# Shaping a minibinder for 2-phospho-L-lactate guanylyltransferase

A lone histidine sits in a loop of our target site, offering a ring that can both lie against other side chains and form hydrogen bonds. It belongs to 2-phospho-L-lactate guanylyltransferase from Actinomycetota, against which we compare variants of a 68-residue minibinder.

Here is the target: MTAFMRDRIALVPLKSFATAKQRLRAHLSDGATAQLVEELALGVLVACRPLTTWIVTDDEDIEEFAALHGLTAFRPSHQGLNEGVSEAYLKASEQFAHVVIIHADLAQPENLGLFEFGDSISLFTDHLGLGSNVLALPTGMDFKFQYGPDSANCHIAESRRQGIEPHVIKDSPWRFDIDSPEDLPAT

And here is the starting binder: MTEEEAEKRQAELLEIFLKHLKKGKTEKFVKESEEFIKTVEKQGIELVYFNFLKMIARVLRREQEARQ

Predicted structure:
């Protein structure tokens, strides 16, 4: 019996503000781009309240940013998004029954920390059904995280390999992320 | 302004930002975006990229003022 297990933690992977969003830098100064990326990330992090939230990062500037806002940074020992998420997930399993993994660049991040994700696997894709903008799952699984091209299908397949039919949501408010100019509306 | 008109205007401003922004046009873009933001907030129209547009306008306004 683990009566001290808390229900859910949010994991927010976050890369350097200075190097993020290379495509936007064609249109903004480096300082302005970094400020924009920081503001997007803050929007997601604020929206995760009141969940315990870890910023998953290997960047010292992001660690300082986390400390400034009273947030915990989890520093993975291996490079790579999938490796870092896997390490944070494993560490989270020591104290939490569930995680939710959330992209830091959602256009409409509202209500992430107030949503009832349930006890199984829920995958909130991008608006095209290709990316994994919000992924909620229980801890304690040998789940293979596969962020990158076609990650939504990869995570659906992995959920099924674990014996769980995932709840897949394509029309959530979280379906819009700002990854590149192509993700924004055109006239 | 209707919701459809607001969506089109937002898309136009974001396209200017992404494809057509030149040094001199930054001041015009910021002014037009601020006017649009004010109208949308007054009318209570909900737009998907509105917070992002507000962030862009604020950042560019700050850059503009720093050059003074």
């Amino acid at each position: 019996m683990t009566a001290f297990m808390r229900d859910r933690i949010a994991l927010v992977p976050l890369k350097s503000f200075a190097t993020a969003k290379q495509r936007l830098r064609a249109h903004l100064s480096d300082g302005a781009t970094a400020q924009l990326v920081e503001e997007l990330a803050l929007g997601v992090l604020v929206a995760c309240r009141p969940l315990t939230t870890w910023i998953v990062t290997d960047d010292e500037d992001i660690e300082e940013f986390a400390a400034l806002h009273g947030l915990t940074a989890f520093r993975p020992s291996h490079q790579g998004l999938n490796e870092g998420v896997s390490e944070a997930y494993l560490k989270a399993s020591e104290q939490f029954a569930h995680v939710v993994i959330i992209h830091a660049d959602l256009a409409q991040p509202e209500n992430l920390g107030l949503f009832e994700f349930g006890d199984s696997i829920s995958l909130f894709t991008d608006h095209l059904g290709l990316g994994s903008n919000v992924l909620a799952l229980p801890t304690g699984m040998d789940f293979k995280f596969q962020y990158g091209p076609d990650s939504a299908n990869c995570h659906i397949a992995e959920s099924r390999r674990q014996g769980i039919e995932p709840h897949v949501i394509k029309d959530s408010p979280w379906r819009f992320d700002i990854d590149s100019p192509e993700d924004l509306p055109a006239t | 302004m209707t919701e459809e008109e607001a969506e089109k205007r937002q898309a136009e401003l974001l396209e200017i930002f992404l494809k057509h922004l030149k040094k001199g046009k930054t001041e015009k873009f910021v002014k037009e975006s601020e006017e649009f933001i004010k109208t949308v907030e007054k009318q209570g129209i909900e737009l998907v990229y509105f917070n992002f547009l507000k962030m862009i306008a604020r950042v560019l306004r700050r850059e503009q003022e720093a050059r003074q």

The structures are computed, so read every effect on binding as a prediction rather than a measurement. In each round, a script makes replacements in the baseline, meaning the best design so far. Replacements are always in the binder.

## Round 1: L18H/N51Y

Should L18H/N51Y be adopted, the target is predicted to be held more weakly. The first helix trades a leucine for a more polar histidine, and the third gains a bulky tyrosine. Neither the start nor this variant can be placed reliably on the target, so contacts offer no explanation. We keep the start.

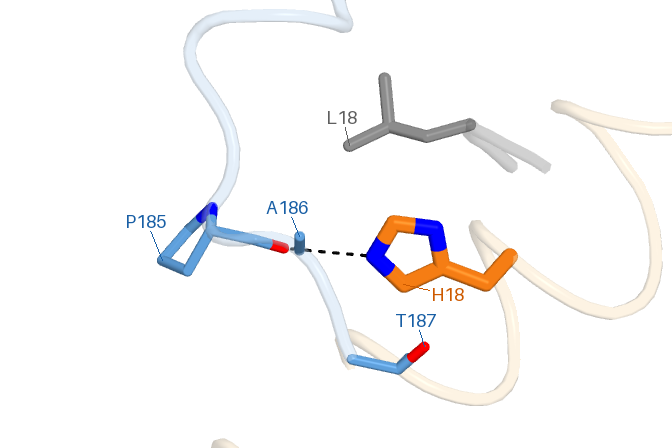
L18H near target Pro185, Ala186 and Thr187, with the old binder laid onto the new pose, the old side chain gray, the new one orange and target residues blue. These views use one predicted model apiece and draw its polar contacts as dashes; some don't hold up in repeat predictions, and the text doesn't count them.

## Round 2: F17T/Y49N

F17T/Y49N, compared with the baseline, is predicted to reduce affinity. Aromatic rings in the first helix and a loop give way to small polar groups. Losing nonpolar surface may be the cost, but the docking remains uncertain, and we take neither replacement.

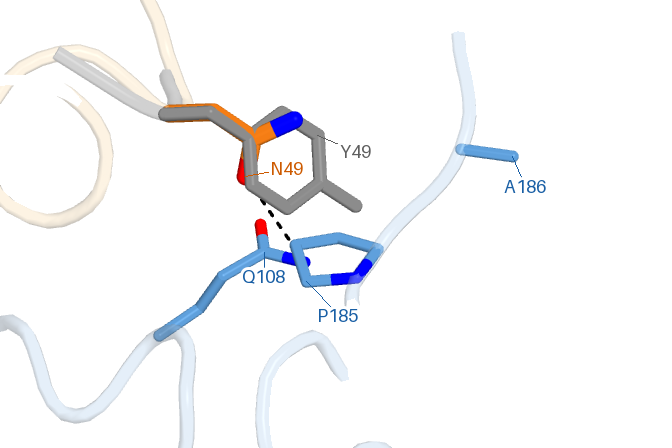
Y49N near target Gln108, Pro185 and Ala186, with the old binder laid onto the new pose.

## Round 3: Y49E

With Y49E introduced, the computed affinity falls. Here the loop tyrosine changes alone, to a charged glutamate. We still have no dependable geometry, but both replacements tried at this position are consistent with a preference for the ring. Tyr49 stays.

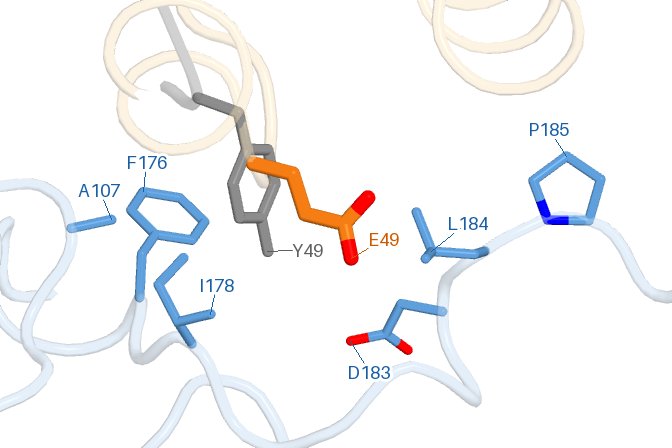
Y49E with target Ala107, Phe176, Ile178 and Asp183 through Pro185.

## Round 4: A11G/R58S

Swap in A11G/R58S and the design ends up a weaker binder in the model. Glycine and serine generally support helices less well than alanine and arginine, so the first and third helices might suffer. Without a settled pose, that remains conjecture. The baseline stands.

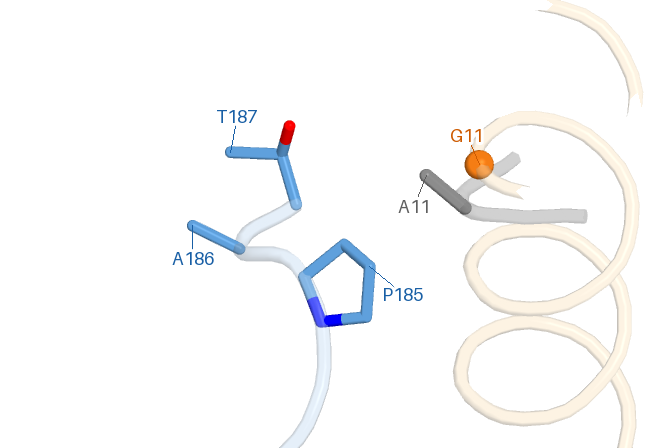
A11G beside target Pro185, Ala186 and Thr187.

## Round 5: R58W/E63D

Should we adopt R58W/E63D, we expect a looser hold on the target. The third helix exchanges a positive charge for a large ring and has an acidic side chain shortened. The placement is again too uncertain to tell us which matters, and we leave both behind.

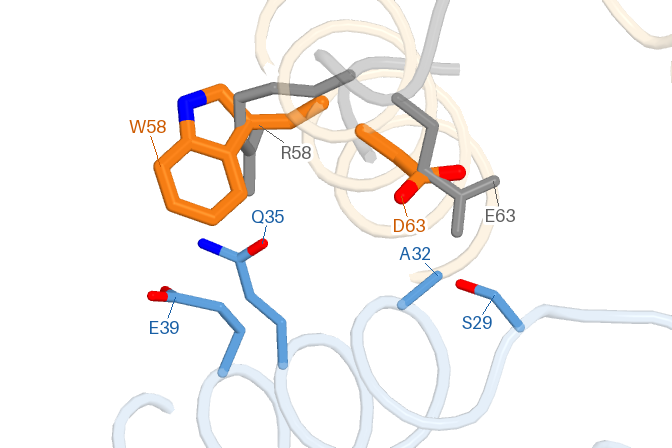
R58W/E63D with target Ser29, Ala32, Gln35 and Glu39.

## Round 6: I56L

I56L, set against the baseline, is predicted to enhance affinity. The binder now takes up a credible pose, in which Leu56, on its third helix, just grazes target Leu28 and Leu36.

Such light contact hardly explains the gain. Leucine branches farther from the backbone than isoleucine, which may suit the helix or its packing better. We carry I56L forward.

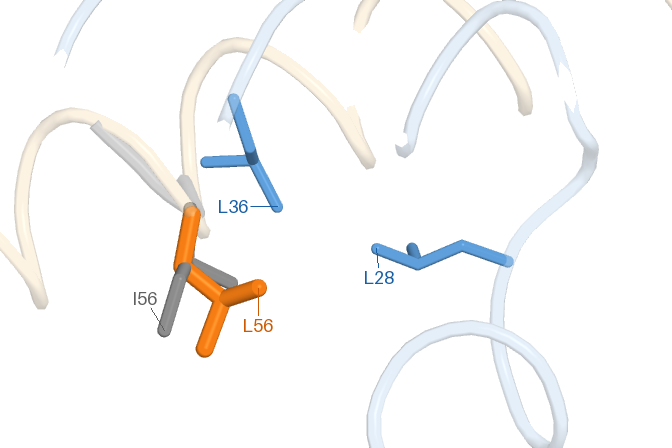
I56L beside target Leu28 and Leu36.

## Round 7: M55I

With M55I in place, modelled affinity rises. On the third helix, Met55 rests against target Glu39 and Leu40; isoleucine keeps both and adds Leu36. A compact, less flexible side chain plausibly fits this leucine-rich helical face better.

Elsewhere, binder Ala11 loses contact with target Pro185, and binder Asn51 loses its hydrogen bond to target Glu110. Even so, M55I joins the baseline.

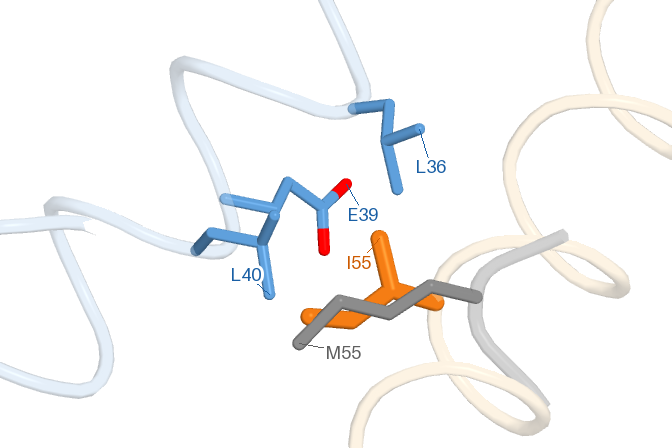
M55I with target Leu36, Glu39 and Leu40.

## Round 8: E12D/F17L

Swap in E12D/F17L and we get a far weaker predicted binder. Position 12 only brushes target Thr187 with either acid. Phe17, however, lies against target His27 and Leu28, whereas leucine makes no lasting contact.

Binder Leu21 picks up those two partners, but binder Leu18 loses its packing and backbone hydrogen bond with His27, and binder Val48 leaves target Gln108. The missing ring is the likelier cause, although the pair does not isolate it. We discard both.

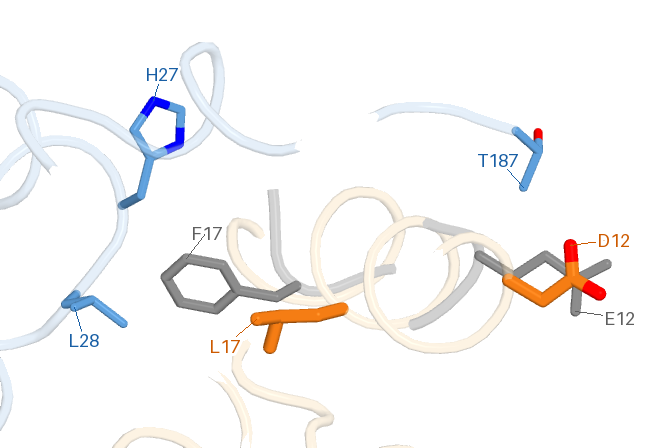
E12D/F17L with target His27, Leu28 and Thr187.

## Round 9: F17Q/L18D

Should F17Q/L18D be adopted, the target is expected to be held much more weakly. In the baseline, Phe17 covers target His27 and Leu28, while Leu18 meets target His27, Pro181 and Leu184 and makes a backbone hydrogen bond with the histidine.

The variant has no reliable pose. An amide and an acid are probably costly to bury against this largely nonpolar surface, and we keep neither.

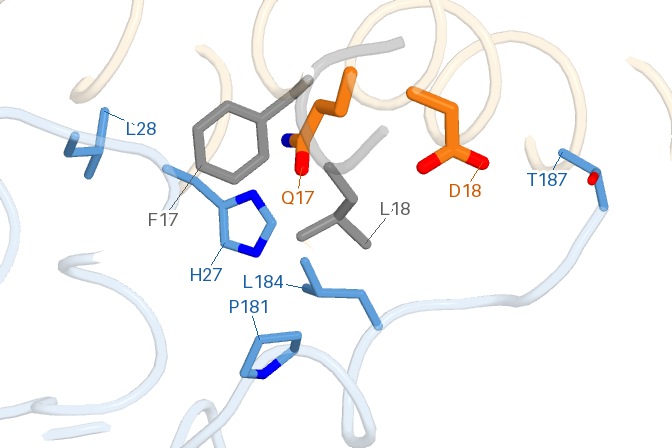
F17Q/L18D laid onto the earlier design's pose, with target His27, Leu28, Pro181, Leu184 and Thr187.

## Round 10: L14F/E15L

L14F/E15L, compared with the baseline, is predicted to strengthen binding. In the first helix, Leu14 reaches only target Pro185, while phenylalanine spreads across Leu184, Pro185 and Ala186. Glu15 gives up packing and a hydrogen bond with target Thr187, and its successor merely skims Ala186, which binder Ala11 now also contacts.

Broader nonpolar coverage of the target's tail may outweigh the lost bond. We cannot divide the credit, and both replacements go forward.

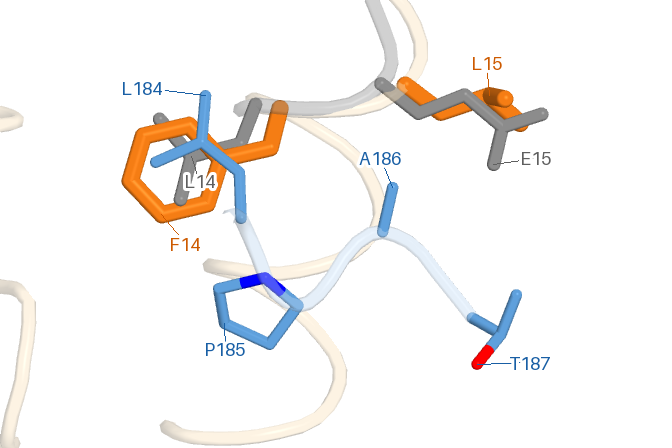
L14F/E15L along target Leu184, Pro185, Ala186 and Thr187.

## Round 11: A11W/E63M

With A11W/E63M introduced, predicted affinity drops sharply. Beforehand, Ala11 sits against target Ala186 and Thr187, and Glu63 hydrogen-bonds to target Ser29. Afterward, the docking becomes uncertain. Tryptophan may crowd the tail, and methionine is a poor substitute for a carboxylate in a hydrogen bond. Either could be responsible, so the baseline is unchanged.

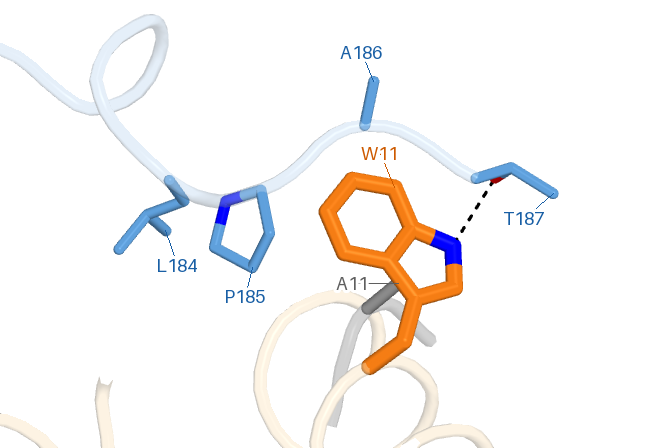
A11W beside target Leu184 through Thr187.

## Round 12: A11K

Swap in A11K and the modelled binder ends up weaker. Where alanine meets target Ala186 and Thr187, lysine lies along Pro185 and Thr187 and hydrogen-bonds to the latter's backbone. Meanwhile, binder Lys22 loses its bond to the backbone of target Ala26. Perhaps accommodating a longer side chain shifts the first helix. We keep alanine.

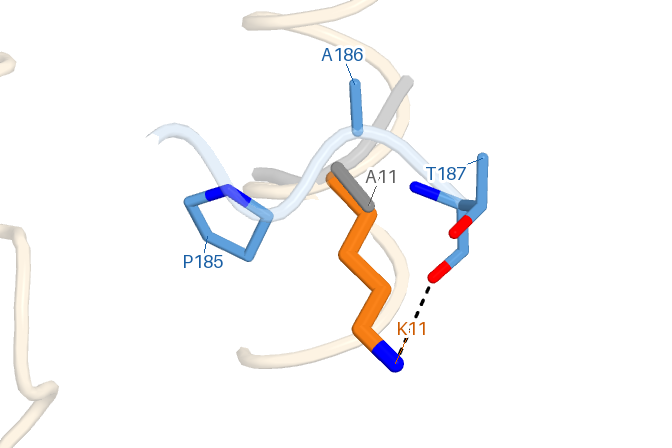
A11K with target Pro185, Ala186 and Thr187.

## Round 13: L15V/V59E

Should we take L15V/V59E, the predicted grip on the target becomes far weaker. Leu15 has only a glancing contact with target Ala186, but Val59 nestles against target Ala32 and Gln35. The variant cannot be placed with confidence. A charge pressed against the target's helix is a reasonable suspect, though valine at 15 could also unsettle the binder's own. Neither is retained.

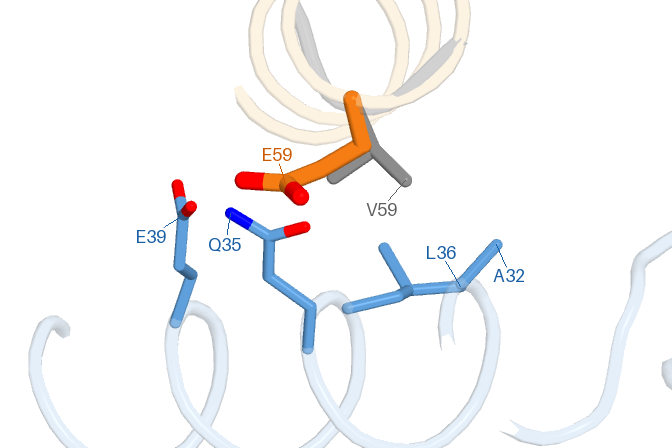
V59E laid onto the earlier design's pose, with target Ala32, Gln35, Leu36 and Glu39.

## Round 14: F17W/L21A

F17W/L21A, relative to the baseline, is predicted to enhance affinity. Tryptophan meets the same target residues as phenylalanine now does: His27, Leu28 and Leu184. One helical turn along, Ala21 settles against His27, which the larger leucine only grazes. Binder Lys22 trades its hydrogen bond to the backbone of target Ala26 for packing, and binder Leu18 loses its backbone bond with His27.

A larger ring and a smaller neighbor may complement each other around the histidine, but neither is tested alone. Both enter the baseline.

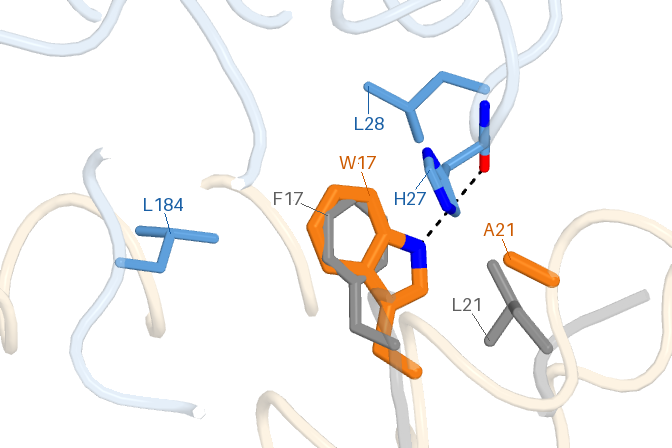
F17W/L21A with target His27, Leu28 and Leu184.

## Round 15: F52Y

With F52Y introduced, computed affinity declines. Either ring reaches from the third helix to target Leu36, Leu40, Ile178 and Leu184. These partners are all hydrocarbon side chains, so the added hydroxyl probably gives up water without finding a hydrogen bond in return. Phe52 stays.

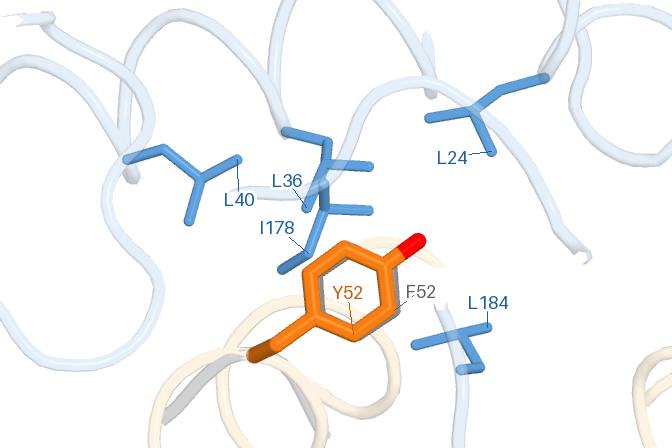
F52Y among target Leu24, Leu36, Leu40, Ile178 and Leu184.

## Round 16: A11K/W17L

Swap in A11K/W17L and the prediction is a weaker binder. Lysine leans on target Ala186 and Thr187, where alanine now only brushes Pro185 and Ala186. Leu17 sustains none of tryptophan's contacts with target His27, Leu28 and Leu184.

The neighbors rearrange: binder Leu18 and Lys22 reach target Leu28, and Lys22 bonds to the backbone of target Arg25, while binder Ala21 and Leu60 lose His27 and Leu28, respectively. Both new residues appear in earlier setbacks, so both may contribute. We pass on the pair.

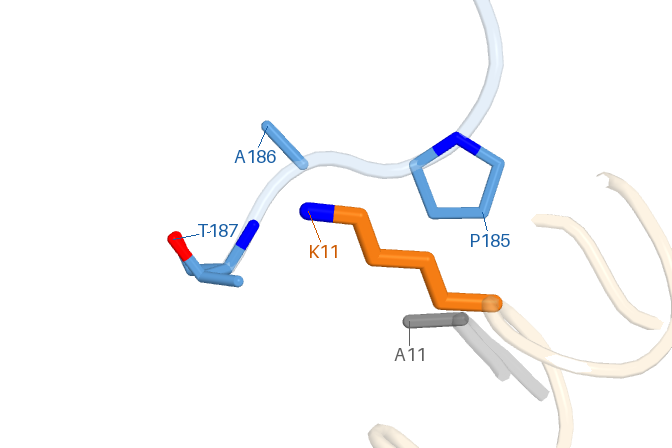
A11K beside target Pro185, Ala186 and Thr187.

## Round 17: W17Y

Should W17Y be adopted, the target is predicted to be held far more weakly. Tyrosine keeps target His27, Leu28 and Leu184 as partners and adds a hydrogen bond to the His27 backbone, while binder Leu18 gains contact with Leu184.

These contacts do not explain so large a loss. A smaller ring bearing a partly buried hydroxyl is one possible cause. We retain Trp17.

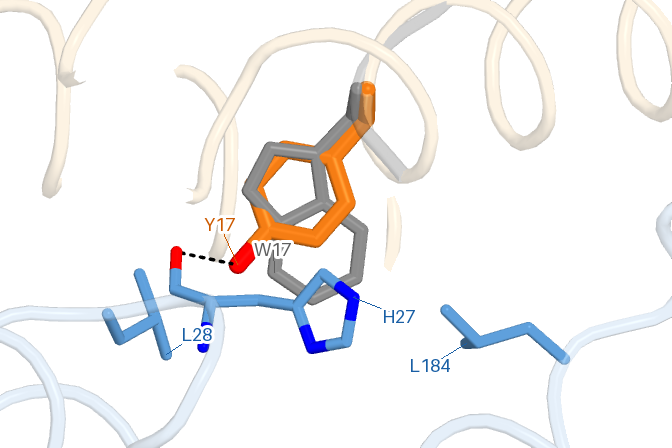
W17Y with target His27, Leu28 and Leu184.

## The resulting design: L14F/E15L/F17W/L21A/M55I/I56L

The best design overall comes from round 14. It is predicted to bind far better than the start, with a confidently modelled interface.

Here is its sequence: MTEEEAEKRQAELFLIWLKHAKKGKTEKFVKESEEFIKTVEKQGIELVYFNFLKILARVLRREQEARQ

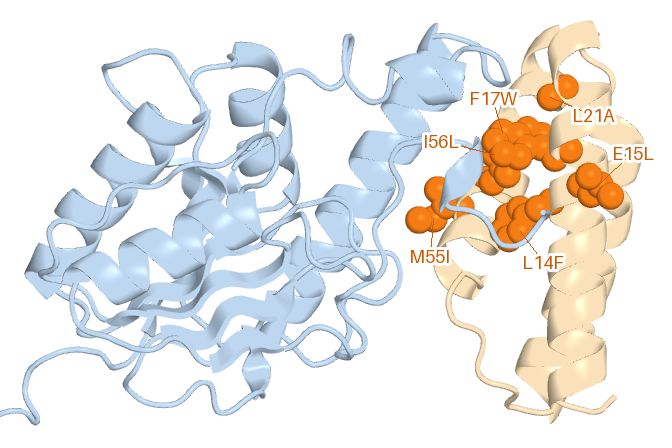
The whole final complex, with the target pale blue, the binder pale orange and side chains that differ from the start as orange spheres.

So what does this target want? On the binder's first helix, the predictions favor broad rings with nonpolar neighbors. Trp17, Leu18 and Ala21 gather around target His27, while Phe14, introduced together with Leu15, covers target Leu184 and Pro185. Position 11 does best as alanine among the residues tried.

On the third helix, they favor well-fitted hydrophobic side chains: Phe52 in the target's leucine and isoleucine cluster, Ile55 against target Leu36 and Leu40, Leu56 against target Leu28, and Val59 beside target Ala32. From the binder's loop, Tyr49 lies against target Phe176 and Ile178, among others, and bonds to the Asp183 backbone. Polar contacts complete the model, although none is tested alone: binder Arg58 and Arg62 form salt bridges with target Glu39, and binder Glu63 hydrogen-bonds to target Ser29.

The predictions argue against leucine or small polar residues at 17, tyrosine at 17 or 52, long side chains at 11 and an acid at 49. Paired replacements also cast doubt on acids at 18 and 59. At this site they favor a close nonpolar fit, even at the price of a hydrogen bond.